# Side-chain chemistry at a minibinder interface with an oxidoreductase

A binding site built largely from loops, with aromatic rings, positive charges and exposed backbone close together, poses a mixed chemical problem: a partner must cover nonpolar surface while compensating polar groups for the water they lose. Here the site belongs to an NADP-dependent oxidoreductase domain-containing protein from Eumetazoa, and the partner is a helical minibinder of 78 residues.

Target sequence: MEGGKAGSQHSVTLNNGVIIPLTGLGTFRLRGQETLYKAVDAALACGYRSFDTATVYQNEKDLGQALQQLLPRYGLNRGDVFITSKLAPSDLGEGTREACLRSIAELGCEYLDLYLIHWPGKQGRRSEDSRNAEAREISWKTMEDLYKSGLIKAIGVSNYTEKHLTQLLSFCHIVPAVLQVEFHPRLPQKSLLEFCRTNGIHFQAYSSLGCGELLSHEDVREVANKHGRTPSQILLQWALRQGVGVIPKSSDPKRIKENFAVWDFELSELQANKIKGDGKEKRYCWDPSEVA

Starting binder: MKNLSPEQKEIVAEMIEEVKKALKNSDDKKDKKILRKAIKEIENGGDLKEIVEKLAKIFPSLAIHLKMLLDAFEAAAN

Backbone model:
Amino acid sequence: MEGGKAGSQHSVTLNNGVIIPLTGLGTFRLRGQETLYKAVDAALACGYRSFDTATVYQNEKDLGQALQQLLPRYGLNRGDVFITSKLAPSDLGEGTREACLRSIAELGCEYLDLYLIHWPGKQGRRSEDSRNAEAREISWKTMEDLYKSGLIKAIGVSNYTEKHLTQLLSFCHIVPAVLQVEFHPRLPQKSLLEFCRTNGIHFQAYSSLGCGELLSHEDVREVANKHGRTPSQILLQWALRQGVGVIPKSSDPKRIKENFAVWDFELSELQANKIKGDGKEKRYCWDPSEVA
Amino acid sequence: MKNLSPEQKEIVAEMIEEVKKALKNSDDKKDKKILRKAIKEIENGGDLKEIVEKLAKIFPSLAIHLKMLLDAFEAAAN
Repeated sequence: MEGGKAGSQHSVTLNNGVIIPLTGLGTFRLRGQETLYKAVDAALACGYRSFDTATVYQNEKDLGQALQQLLPRYGLNRGDVFITSKLAPSDLGEGTREACLRSIAELGCEYLDLYLIHWPGKQGRRSEDSRNAEAREISWKTMEDLYKSGLIKAIGVSNYTEKHLTQLLSFCHIVPAVLQVEFHPRLPQKSLLEFCRTNGIHFQAYSSLGCGELLSHEDVREVANKHGRTPSQILLQWALRQGVGVIPKSSDPKRIKENFAVWDFELSELQANKIKGDGKEKRYCWDPSEVA
Repeated sequence: MKNLSPEQKEIVAEMIEEVKKALKNSDDKKDKKILRKAIKEIENGGDLKEIVEKLAKIFPSLAIHLKMLLDAFEAAAN
């Protein structure tokens, strides 16, 4: 894979015509200018063109500086990369416009390709607080205005359940382009995935490796050995084969490159089922199902 | 905040600010008392993991940000 505008990408078209790469670089827990520079450099070199951050990651400035310095080196412009950020729970509701503008300023990116509500509840409120739904509604309507203004090219949500999506769809003027949720063989989200497919919502996975725990599962290692691949590549391909986007995170250039090399082999249906194990589900992140 | 690196001190300050934001957004007297107690415990050098885990059970929305800060705090321990 060579750098530049012809970088290799597998992508999908969102429900509004915007094109998103299926593999992006997740930046959760990456902080500091040097760390972000090295990670972004490795990612651009092997063909990544999508970068995922959030206000709560505390790295938007570092990511923005890295992209500003590196894009010219690869012959790339702002329009050649896809930048995602997310509205913090503390900003849900009336804080949405200011938070979005702050993210754009921190990133120095002129606009966001994708902006997500990060969590369906407001910071400081209990999950069952009925005002969480009101706050989400205010945020979504504000994001619809920002979308119409051109500051956000696509809007979506993260950590929404079918209940939350049903509520959103009952009042929205713009259908969410993306749902980003925890998704991996131990949490296959079958019903939610089908719901999104039926409603034209792109499904994007986080924690594809189960916070690293799934890398050591014997079923995953066995399939990896049969393909001559790593457990990470198997877990990422498991999502990709279903049309689900992935945003693996690493600060290690070798692992960043490895995580992008997921398009030249295929899992059989039998192998895809085998790595689900005994079917017992495991959630590694917080469960949004109780949020009102 | 004894024996903390400069980076850890800054992260603790960020944690306190996030809990203060939650306190401002809360209007339940019992919840406010829980949040004020958490702020005091953090200021007095309490066990951050235990405090974050307790808050996460009560306020999952706050937990997302605090968990990220806790991870950063632990990573900055050198």

All structures and outcomes below are model predictions, so experiments might show different effects. Each variant is made from the best design so far and compared with it, and every mutation is in the binder.

## The aromatic patch and the loop around target Q123

M68I, in binder helix 4, ranks better than the starting design and is carried forward. Like methionine, isoleucine rests against target F28, V56 and Y57, while binder S61 gains packing against target G121 and K122. The more rigid, branched side chain may cover the same nonpolar patch with less loss of freedom.

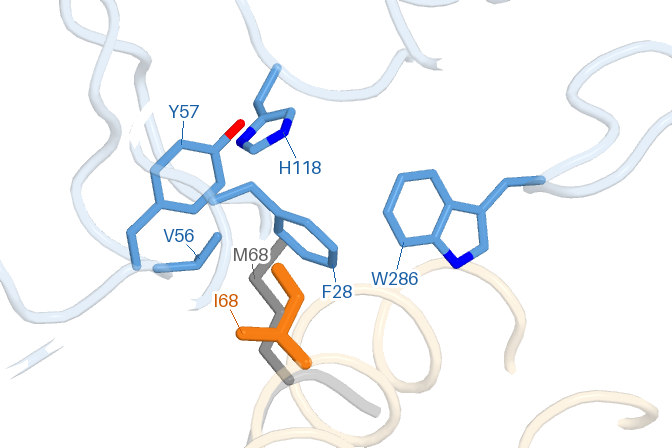
M68I beside target F28, V56 and Y57, with the old side chain in gray, the new one in orange and target residues in blue. The close-ups each come from a single predicted structure, whose polar contacts are dashed; some don't hold up in repeat predictions, and the text doesn't count them.

A22S, in helix 1, leaves the ranking essentially unchanged, so alanine stays. Its packing against target Q123 gives way to a hydrogen bond with that residue, and binder S61 gains packing with target Q123 while losing it with G121. The new bond may only repay the cost of taking the hydroxyl out of water.

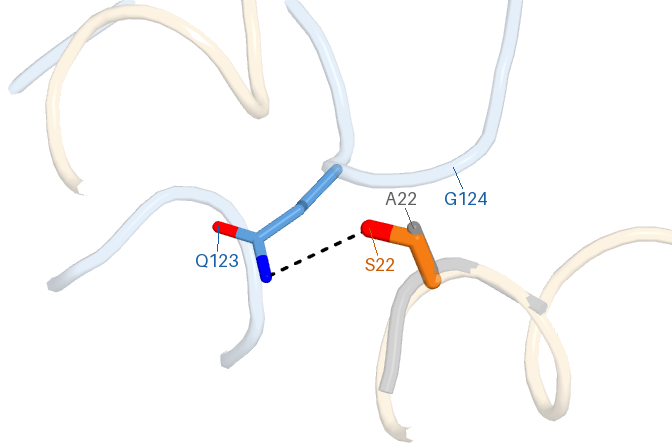
A22S with target Q123 and G124.

D31Y, in helix 2, is predicted to diminish binding greatly. The aspartate forms a salt bridge with target R126, whereas the tyrosine variant cannot be placed reliably on the target. Loss of the charge pair is a plausible cause, although the ring's bulk could also contribute.

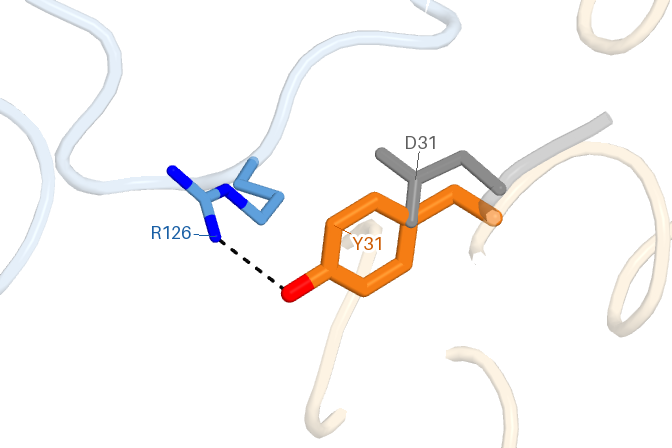
D31Y with target R126.

L62E, in helix 4, is computed to be unfavorable. Glutamate keeps leucine's packing against target Q123 and adds hydrogen bonds to that residue and the backbone of target G124. Elsewhere, binder I64 and H65 gain packing, but binder E18 loses its backbone hydrogen bond to target Q123, and binder S61 its packing against target G121 and K122. These losses, with the cost of partly burying a charge, may outweigh the added bonds.

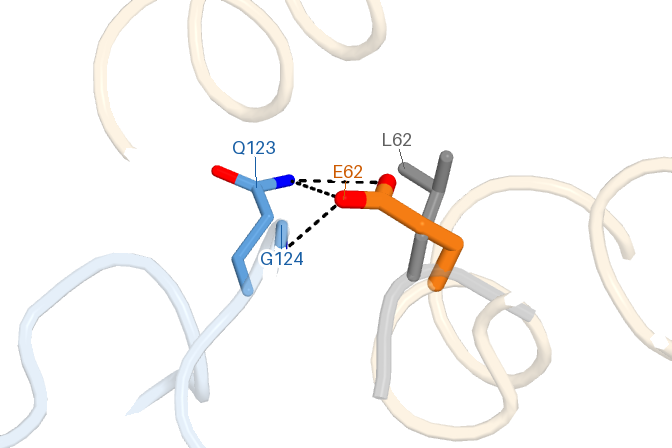
L62E beside target Q123 and G124.

## Binder helix 4 and the loop before it

The D71Q variant is expected to be a much weaker binder. Both side chains lie against target R29, so the immediate contacts do not explain the drop. Aspartate does form a salt bridge with this arginine in the starting model, which suggests an attraction that a neutral amide cannot supply.

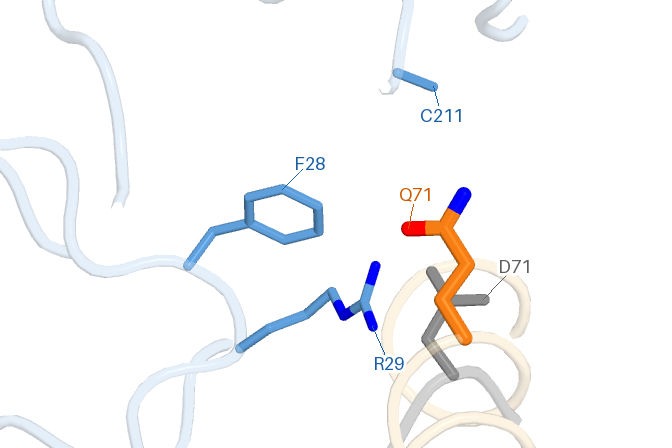
D71Q with target F28, R29 and C211.

S61M is predicted to boost binding and joins M68I in the best design so far. Serine hydrogen-bonds to target W119 and the G121 backbone, and touches G121 and K122. Methionine gives up those bonds but lies against target P89, W119, G121, K122 and W286. Binder P60 also gains contact with target W286, while binder F59 and D71 lose packing against target R126 and R29, respectively. Broader nonpolar burial probably more than replaces the hydroxyl's bonds.

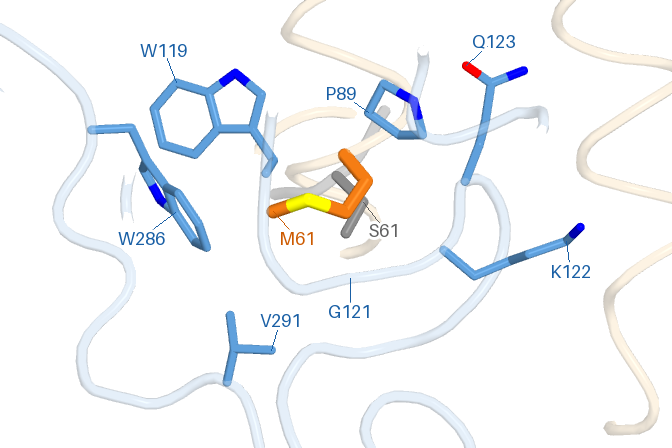
S61M among target P89, W119, G121, K122 and W286.

F59I, in the loop before helix 4, ranks far worse. Phenylalanine sits against target G124, and with isoleucine no dependable bound arrangement emerges. Because glycine leaves its backbone accessible, a flat ring may cover it in a way that a shorter, branched chain cannot.

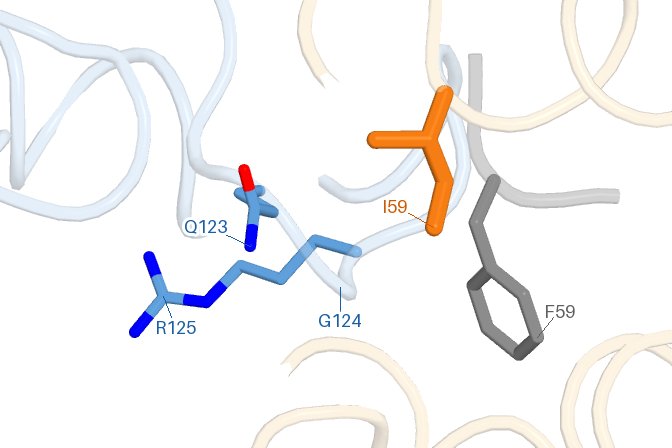
F59I beside target Q123, G124 and R125.

L69F is computed to be roughly neutral, and leucine is retained. Either side chain at this helix 4 position touches target Q58. The ring finds no additional partner, which may be why its extra size brings no clear benefit.

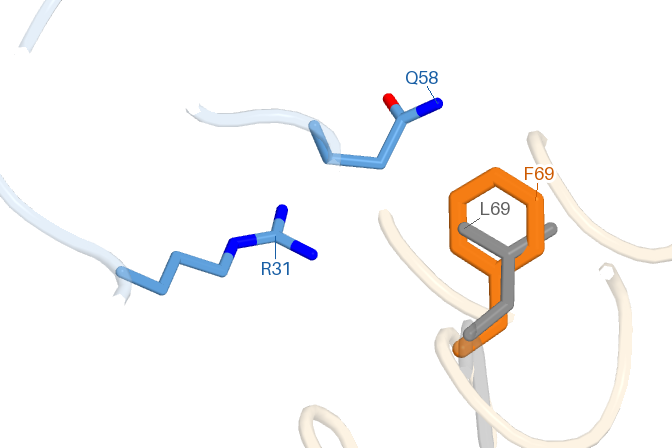
L69F with target R31 and Q58.

## The polar contacts of binder helix 1 and its adjoining loop

With E18T, the design is expected to be a weaker binder. The backbone hydrogen bond to target Q123 survives, but glutamate's additional hydrogen bond to that residue disappears. Threonine can form such bonds, but is probably too short to do so here.

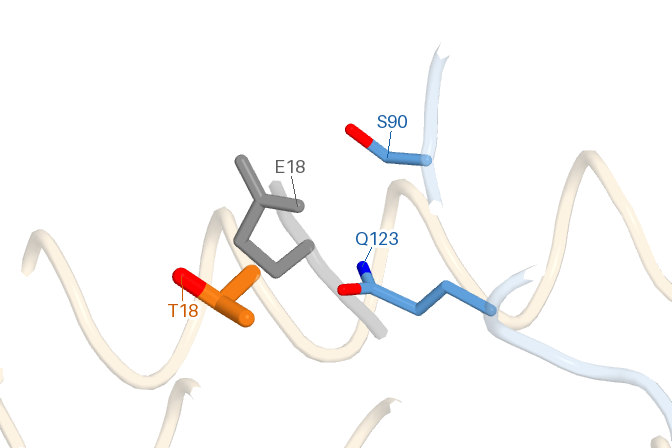
E18T with target S90 and Q123.

D27E, in the loop after helix 1, ranks about the same and is not kept. Glutamate preserves the salt bridge with target R131 and adds some packing against it. The pairing appears to tolerate either length of acidic side chain.

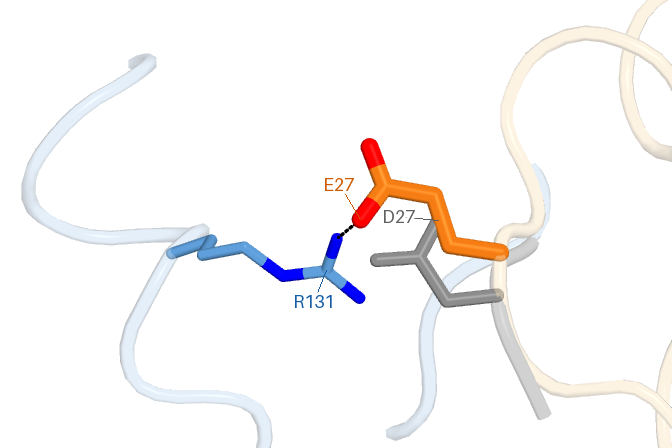
D27E with target R131.

## The target surface from W119 to Q123, and around Q58

I64F, in helix 4, is predicted to diminish binding. Isoleucine contacts target W119, whereas phenylalanine also reaches target V56 and H118. The wider contact does not itself explain the result; the ring may crowd a space better matched to isoleucine.

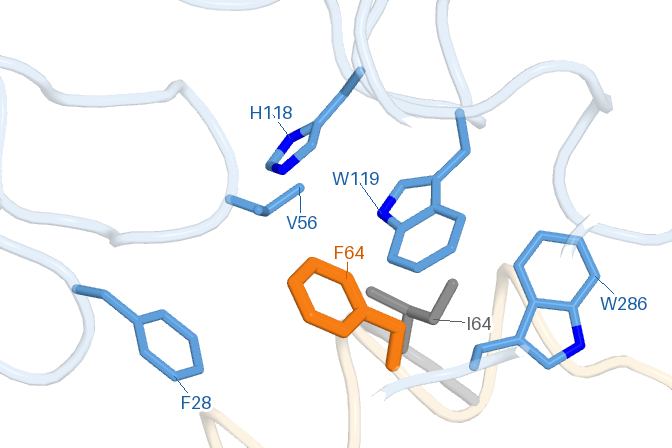
I64F among target V56, H118 and W119.

In helix 1, N25Y is computed to be strongly unfavorable. Tyrosine still leans on target K122, but asparagine's hydrogen bond to the backbone of target Q123 is gone. The small amide likely secures this loop with a geometry that the long aromatic side chain cannot reproduce.

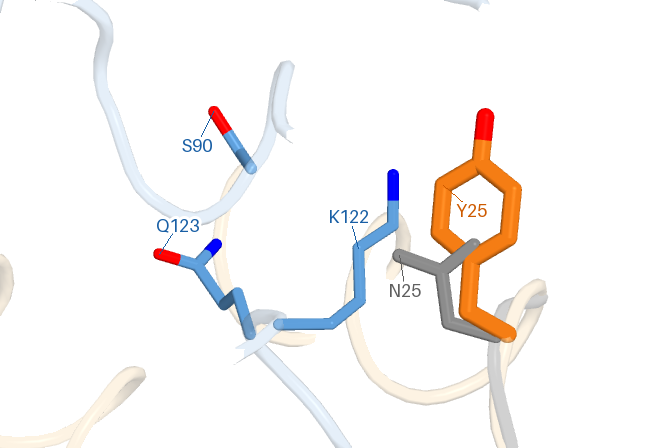
N25Y with target S90, K122 and Q123.

A22N ranks far worse than the best design so far. Alanine fits against target Q123, but the asparagine variant yields no trustworthy model of the complex. Since serine is tolerated here, size is a likelier cause than polarity alone.

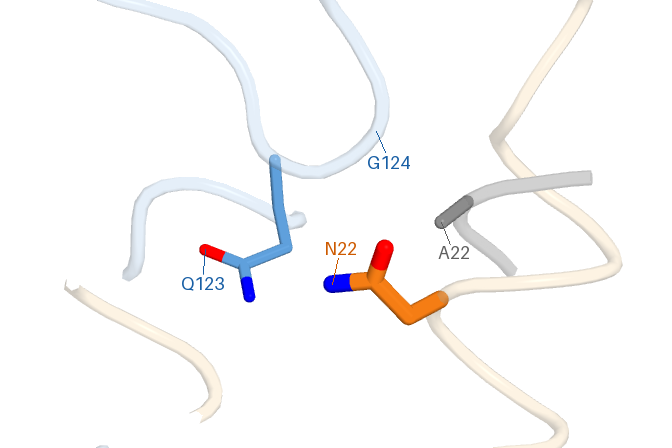
A22N beside target Q123 and G124.

E14M, also in helix 1, is computed to be favorable and is kept. Although the glutamate pairs with target R31 in the starting model, in the best design so far it only grazes target Q58, as does methionine. These contacts leave the gain unexplained, though methionine might stabilize the binder's helix or remove a charge that contributes little.

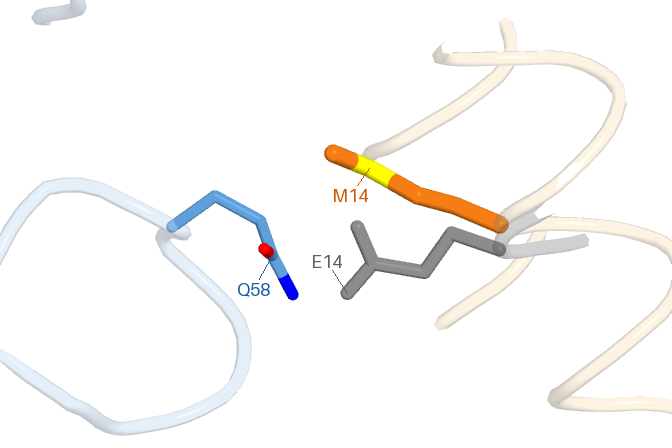
E14M with target Q58.

## The interface as a whole

The best design overall is E14M+S61M+M68I, which ranks far better than the start and has a confidently predicted interface.

Final binder: MKNLSPEQKEIVAMMIEEVKKALKNSDDKKDKKILRKAIKEIENGGDLKEIVEKLAKIFPMLAIHLKILLDAFEAAAN

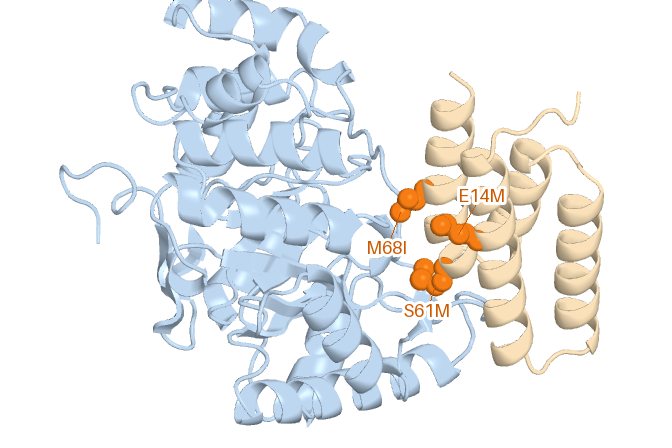
The whole final complex, with the target in pale blue, the binder in pale orange and the side chains changed by E14M+S61M+M68I as orange spheres.

The predictions favor a binder whose helix 4 presents well-fitted nonpolar side chains: methionine at 61 against target P89, W119 and W286, leucine at 62 against target Q123, isoleucine at 64 against target W119, and isoleucine at 68 against target F28 and V56. Along the target loop from K122 to G124, they favor the hydrogen bonds of binder E18 and N25, a small residue at 22 and the ring of F59. Acidic side chains at binder positions 27, 31 and 71 complement target R131, R126 and R29, respectively. Methionine is preferred to glutamate at binder position 14, while 69 accepts leucine or phenylalanine.

The same predictions argue against replacing the binder's acids at 31 and 71, introducing one at 62, shortening 18, removing the ring at 59, exceeding serine's size at 22, or placing aromatic bulk at 25 and 64. Added contacts appear to help only when the side chain's shape and polarity suit the surface it covers.